Student: Which surface of the MADF domain-containing protein from Acropora cervicornis does this nanobody cover?

The target sequence: MNWTEDKDILLLKEMGGQGIFHYKAGSRERGAIWQVIASNLTCHKDLFEVTARGVRDRFMLLSRRYKLKTSRELKGSGTGGEELTEYEILIEDMIVLSEESDKKAE

The starting nanobody: EVQLQASGGGLVQPGGSLRLSCAASGINFYYSDMSWYRQAPGKQREVVATIYLSGRTKYQDSVEGRFTISRDMAKNTVYLQMNSLKPEDTAVYFCNAEVYGVGKKNYWGQGTQVTVSS

Folding the sequences together gives this model.
Amino acid sequence: MNWTEDKDILLLKEMGGQGIFHYKAGSRERGAIWQVIASNLTCHKDLFEVTARGVRDRFMLLSRRYKLKTSRELKGSGTGGEELTEYEILIEDMIVLSEESDKKAE
Amino acid sequence: EVQLQASGGGLVQPGGSLRLSCAASGINFYYSDMSWYRQAPGKQREVVATIYLSGRTKYQDSVEGRFTISRDMAKNTVYLQMNSLKPEDTAVYFCNAEVYGVGKKNYWGQGTQVTVSS
Repeated sequence: MNWTEDKDILLLKEMGGQGIFHYKAGSRERGAIWQVIASNLTCHKDLFEVTARGVRDRFMLLSRRYKLKTSRELKGSGTGGEELTEYEILIEDMIVLSEESDKKAE
Repeated sequence: EVQLQASGGGLVQPGGSLRLSCAASGINFYYSDMSWYRQAPGKQREVVATIYLSGRTKYQDSVEGRFTISRDMAKNTVYLQMNSLKPEDTAVYFCNAEVYGVGKKNYWGQGTQVTVSS
């Protein structure tokens, strides 16, 4: 199974639409929402079969990659004001929501 | 049925302030990015400010530091506080909702006129 940027965008949009981070980390409610996300993506017309664990793990990977990329860019360039792509807007938004939700659960 | 109702426009002198409101129904702000756009006569509609799903904000360079977008989740209303208004801010202001999920959905309110003049 190959993830692409288009599939990553669909994942992030579905996460936003389901409000996944409205529920605390490790909760039964969040686990159920991961299953809904996986089901909706599996049924999407650009179809690829995914599981609840698969979509959760993909988000974790995308999150780590993006944080590492932005940390290096800040240290190396100090660039500000660059136009964000659709993917970058979505992943930043989901990272912020995830971190705020996880802090409240602690 | 989604409805966005923008209000709060008017005539104001340069340096003055206005607060725009956009009351939403049929959508939930937990699942939407909200934006203010403006369109001056003879010009293309342009984004002024966005408040993202997470609450992060972004502003057009020409208004940053003067305008503030905010939202009230309980009232399902988004606001644009406009300070230090200039004649070049004169435009019809529109609110926009982009609802998250598989498939893109955009909704537009009717505009509210802002006129900055002596």

Tutor: A mostly helical patch of glycines, hydrophobic side chains and acidic residues. All structures and binding effects here are computed estimates that experiments would have to confirm. Numbering is sequential along each chain, without an antibody scheme. Edits are always in the binder, and each mutant is compared with the parent sequence, the best so far.

Student: In what direction, if any, would Tyr30Arg + Val102Ile move binding?

Tutor: Upward, in the prediction, so this becomes the parent sequence. In CDR1, Tyr30 touches target His22, whereas arginine lies against target Leu97 and forms a salt bridge with Glu100. In CDR3, isoleucine keeps valine's contacts with target Glu14 and His44 and also reaches Asn40. Either edit could be responsible.

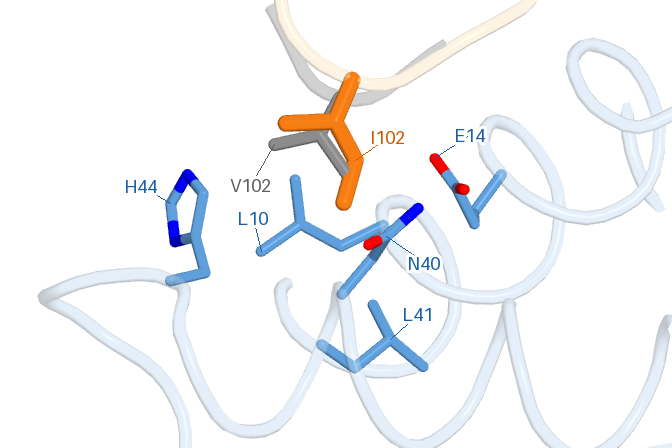
Val102Ile near target Glu14, Asn40 and His44, with the old side chain gray, the new one orange and target residues blue. The close-ups each come from a single predicted structure, whose polar contacts are dashed; the text goes by what most predictions agree on, which may be fewer bonds.

Student: Can you tell me whether Arg56Ile + Tyr100Trp improves or worsens binding?

Tutor: It is predicted to worsen it. In the parent sequence, Arg56 of CDR2 pairs with target Glu92, while Tyr100 of CDR3 nestles against target Gly16, Leu90 and Met94 and hydrogen-bonds to Asp93. The mutant cannot be placed reliably, so its contacts are unknown.

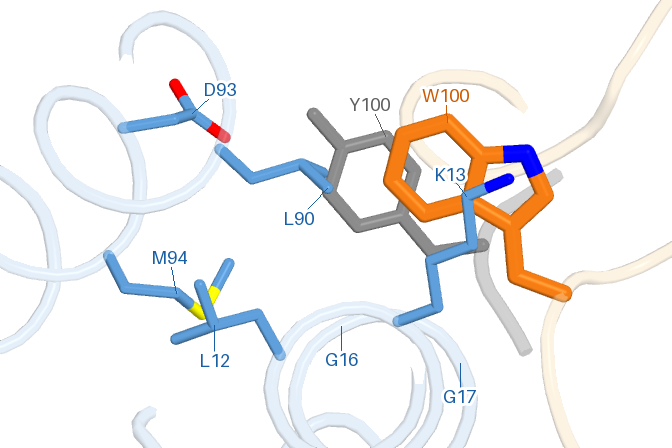
Tyr100Trp beside target Gly16, Leu90, Asp93 and Met94.

Student: Is Tyr52Phe + Tyr100Phe a neutral change?

Tutor: No, it is modelled as strongly detrimental, with no dependable pose. Tyr52 in CDR2 normally rests on target Ile89. Both edits remove a hydroxyl, and Phe100 cannot make tyrosine's hydrogen bond to target Asp93, a plausible but unisolated cause.

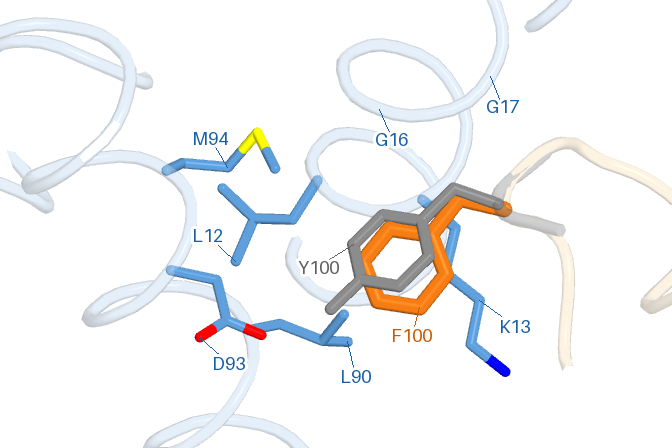
Tyr100Phe among target Gly16, Leu90 and Asp93.

Student: Which way would Tyr31Gln + Gly101Tyr move binding?

Tutor: Downward, by the prediction. Tyr31 in CDR1 covers target Gly16, Gly19 and Leu97 and hydrogen-bonds to the backbone of Phe21 and His22. Glutamine retains only Gly19 and bonds to the Gly17 backbone. Tyr101 trades glycine's backbone bond with target Lys13 for contact with Gly17, and neighboring Tyr100 loses its bond to target Asp93.

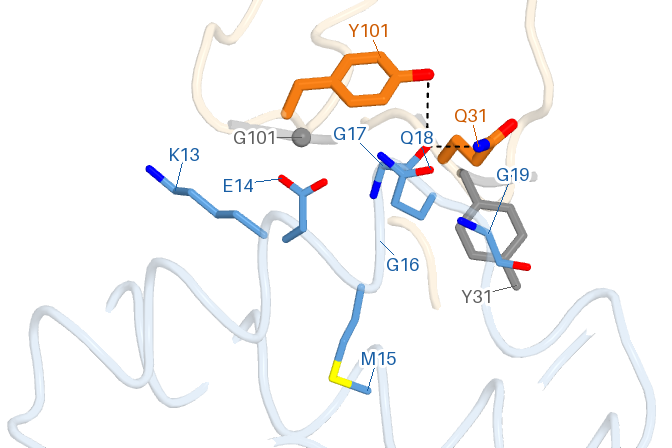
Tyr31Gln + Gly101Tyr around target Lys13, Gly17 and Gly19.

Student: Does Leu53Gly improve or worsen binding?

Tutor: It worsens predicted binding greatly, and no convincing complex emerges. Leu53 in CDR2 leans on target Asp93 and Leu97. Glycine probably leaves a gap and loosens the loop.

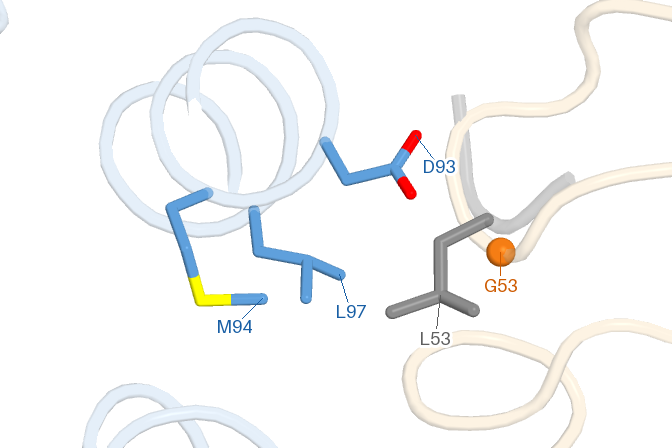
Leu53Gly, laid onto the parent sequence's pose, near target Asp93 and Leu97.

Student: Is Tyr31Leu + Ser54Trp neutral for binding?

Tutor: No, the computed effect is very harmful, and the pose is uncertain. Leucine cannot supply Tyr31's side-chain hydrogen bonds. Ser54 in CDR2 fits against target Glu92 and Val96 and hydrogen-bonds to Asp93, where tryptophan may be too bulky.

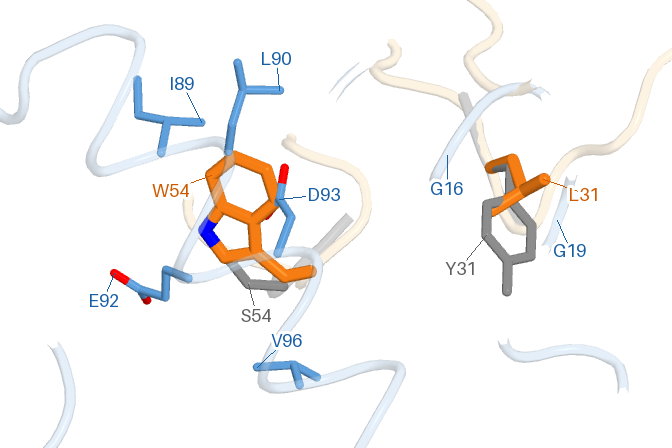
Tyr31Leu + Ser54Trp, overlaid on the parent sequence's pose, near target Gly19, Asp93 and Val96.

Student: Where would Gly103Pro + Lys105Thr take binding?

Tutor: Upward, as modelled, and both edits are carried forward. Neither CDR3 position touches the target steadily, before or after. Nearby, Ile102 gains target Leu10 and Lys13, although Tyr31 and Gly101 each lose a hydrogen bond. Proline may stiffen the loop usefully, but the contacts offer no clear explanation.

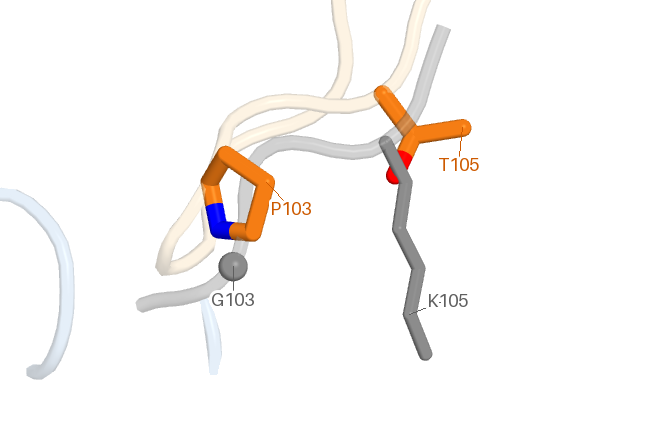
Gly103Pro + Lys105Thr, with no target residue close enough to draw.

Student: Is binding better or worse with Asp33Val?

Tutor: Better, the prediction says, making this the new parent sequence. Asp33 in CDR1 puts a negative charge near target Asp93. Valine only grazes that residue, so the gain likely comes from relieving repulsion. Tyr31 also recovers its bond to the target's His22 backbone.

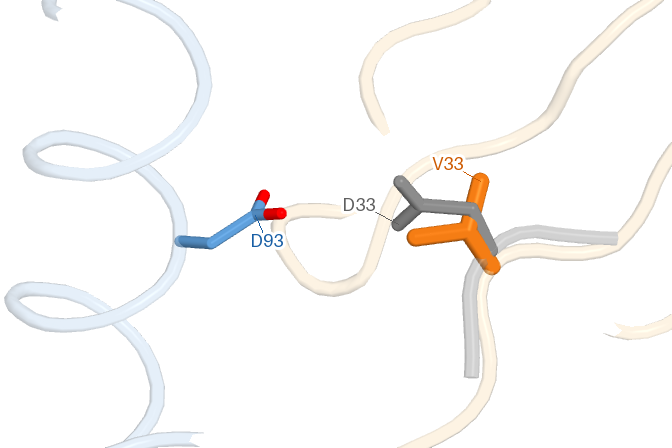
Asp33Val facing target Asp93.

Student: Is Arg56Phe + Tyr100Trp a neutral change?

Tutor: No, it is expected to be detrimental. Phe56 keeps contact with target Leu84 but lacks the Glu92 salt bridge. Trp100 still meets target Gly16 and Leu90 and adds Lys13 and Gly17, yet gives up Met94 and the Asp93 hydrogen bond. The larger ring seems a poorer fit, though it is never tried alone.

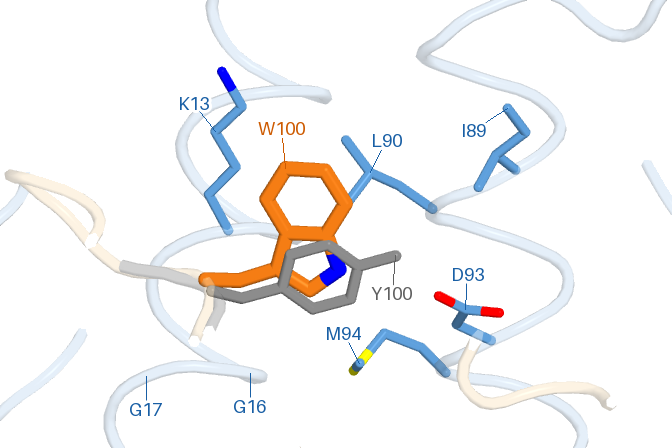
Tyr100Trp amid target Lys13, Gly17, Leu90 and Asp93.

Student: In what direction would Tyr31Leu + Tyr52Met move binding?

Tutor: Sharply downward in the prediction, with no trustworthy placement. The edits remove the rings lying over target Gly16, Gly19 and Ile89. Glycines expose backbone that a flat ring can cover well, so hydrophobicity alone may not suffice.

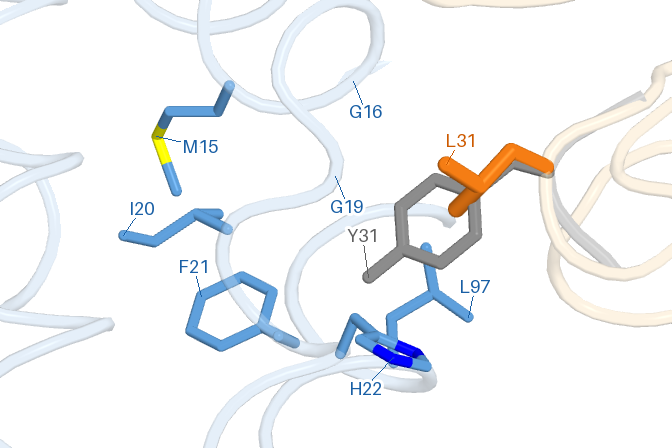
Tyr31Leu, laid onto the parent sequence's pose, by target Gly16, Gly19 and His22.

Student: Does Arg56Asn + Ile102Asn help or hurt?

Tutor: Neither; it looks neutral in the model, so the parent sequence stays. Asn56 replaces the salt bridge to target Glu92 with a hydrogen bond. Asn102 hydrogen-bonds to target Glu14 and the Leu10 backbone, where isoleucine simply rests against them. The new polar contacts may offset what is lost.

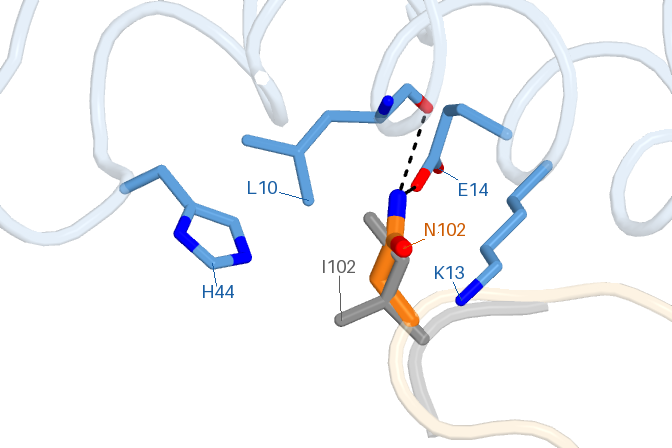
Ile102Asn next to target Leu10 and Glu14.

Student: Is Ser54Phe + Ile102Trp neutral?

Tutor: No, predicted binding suffers badly, and the pose is unresolved. Ser54 now hydrogen-bonds to both target Glu92 and Asp93, which a phenyl ring cannot do. Tryptophan might also crowd Ile102's place beside target Leu10 and Glu14.

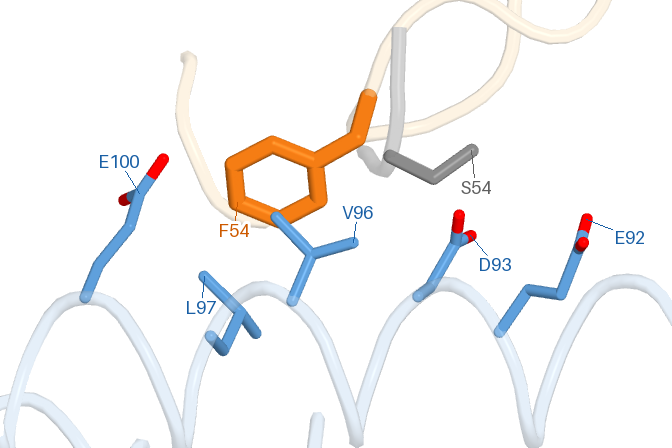
Ser54Phe near target Glu92, Asp93 and Val96.

Student: Which way, if any, would Arg56His move binding?

Tutor: No direction; predicted binding stays about level, and arginine is retained. Histidine keeps contact with target Leu84 but loses the Glu92 salt bridge, and Ser54 loses its bond to that glutamate too. Both interactions therefore appear dispensable.

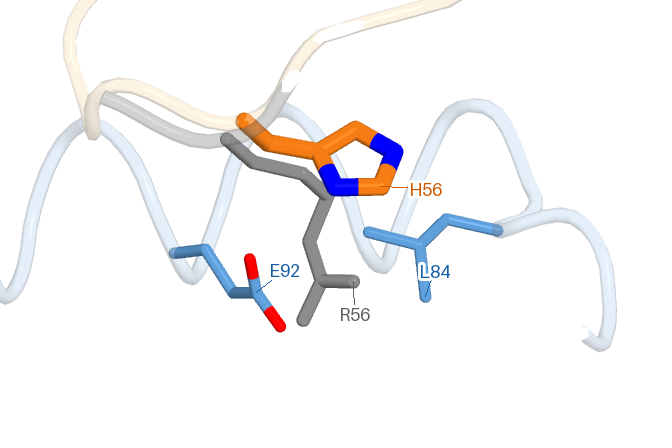
Arg56His beside target Leu84 and Glu92.

Student: Can you tell me whether Ser54Glu + Tyr100His improves binding?

Tutor: It worsens it considerably, as computed. Glu54 loses serine's side-chain hydrogen bonds and brings negative charge close to target Glu92. His100 keeps a hydrogen bond to target Asp93 but no longer reaches Met94. Repulsion and reduced hydrophobic contact could both contribute.

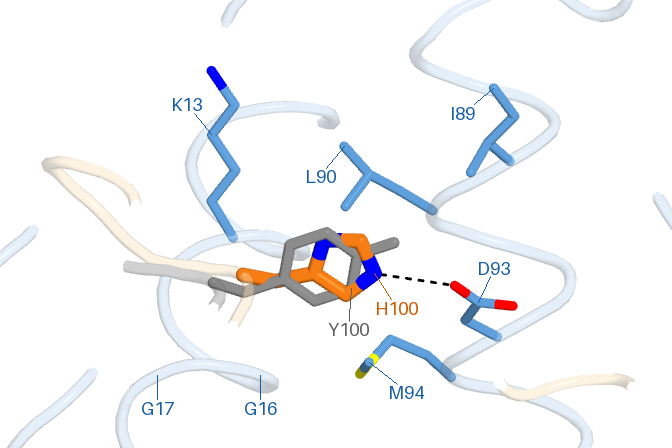
Tyr100His among target Gly16, Leu90, Asp93 and Met94.

Student: Is Leu53Ile + Arg56Pro neutral as far as binding goes?

Tutor: No, it is predicted to be detrimental. Ile53 preserves the backbone bond to target Asp93 and adds contact with Leu97. Pro56 touches target Leu84 without the Glu92 salt bridge, but so does the tolerated histidine. The contacts leave this unexplained; proline or the branched isoleucine may strain CDR2.

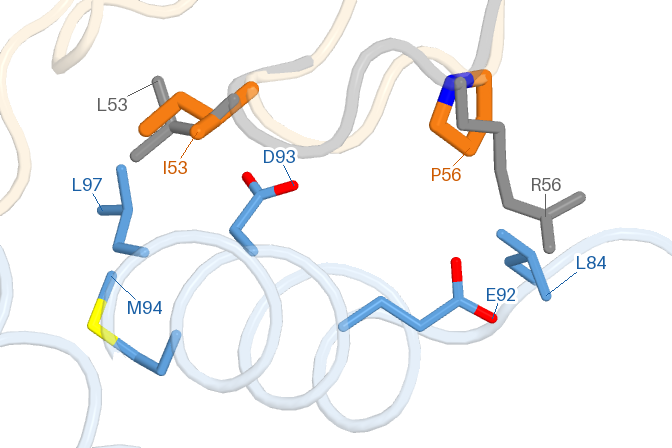
Leu53Ile + Arg56Pro along target Leu84, Glu92, Asp93 and Leu97.

Student: How would Leu53Ala + Ser54Asp shift binding?

Tutor: Far downward, by the prediction, leaving no credible pose. Alanine shortens the side chain lying against target Asp93, while aspartate puts an acid where serine bonds to target Glu92 and Asp93, which would be expected to repel it.

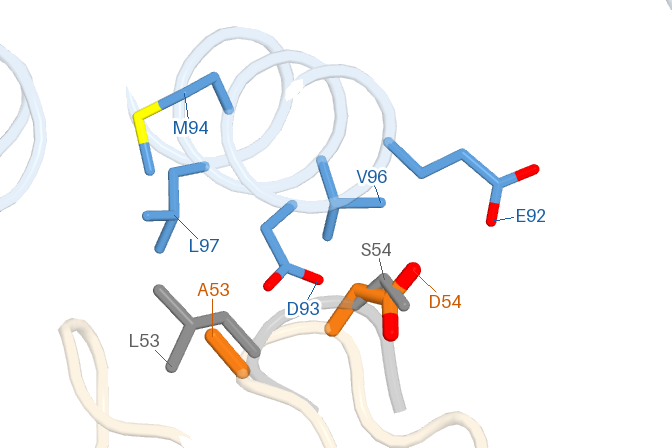
Leu53Ala + Ser54Asp near target Glu92, Asp93 and Leu97.

Student: Does Leu53Ala alone improve or worsen binding?

Tutor: It worsens predicted binding, though less severely. Alanine keeps leucine's contact and backbone bond with target Asp93, so the cost may lie in lost bulk supporting the loop. The comparison also suggests that Ser54Asp adds harm of its own.

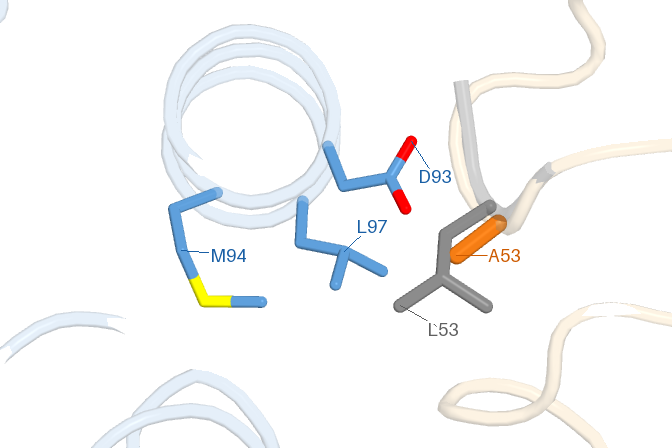
Leu53Ala beside target Asp93, Met94 and Leu97.

Student: Which design comes out best overall?

Tutor: The one carrying Tyr30Arg + Asp33Val + Val102Ile + Gly103Pro + Lys105Thr. Its predicted binding is far better than the starting nanobody's, and its interface is modelled with confidence.

Its sequence: EVQLQASGGGLVQPGGSLRLSCAASGINFRYSVMSWYRQAPGKQREVVATIYLSGRTKYQDSVEGRFTISRDMAKNTVYLQMNSLKPEDTAVYFCNAEVYGIPKTNYWGQGTQVTVSS

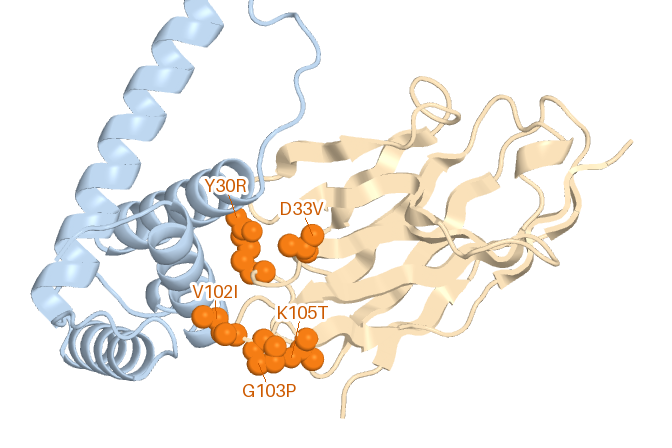
The final complex, with the target pale blue, the binder pale orange and side chains differing from the start as orange spheres.

Student: So what does this target want from a binder?

Tutor: The predictions favor an interface organized around target Asp93, which accepts hydrogen bonds from the binder's Leu53 backbone, Ser54 and Tyr100. They favor leucine's bulk at 53, a small, uncharged hydrogen-bond donor at 54, and tyrosines at 31, 52 and 100 to cover the target's glycines and hydrophobic side chains. The evidence for the serine and tyrosines comes from paired edits, so it is less direct.

Around that core, the best design has Arg30 pairing with target Glu100, Lys58 with target Glu83, Gly101 bonding to the target's Lys13 backbone, and Pro103 and Thr105 away from the interface. Binder positions 56 and 102 look more forgiving: histidine is tolerated at 56, as is asparagine at both together.

The predictions argue against acids at binder positions 33 and 54, near the target's acidic helix, and against shrinking Leu53. More tentatively, they disfavor bulky rings at 54 and replacing any of those tyrosines.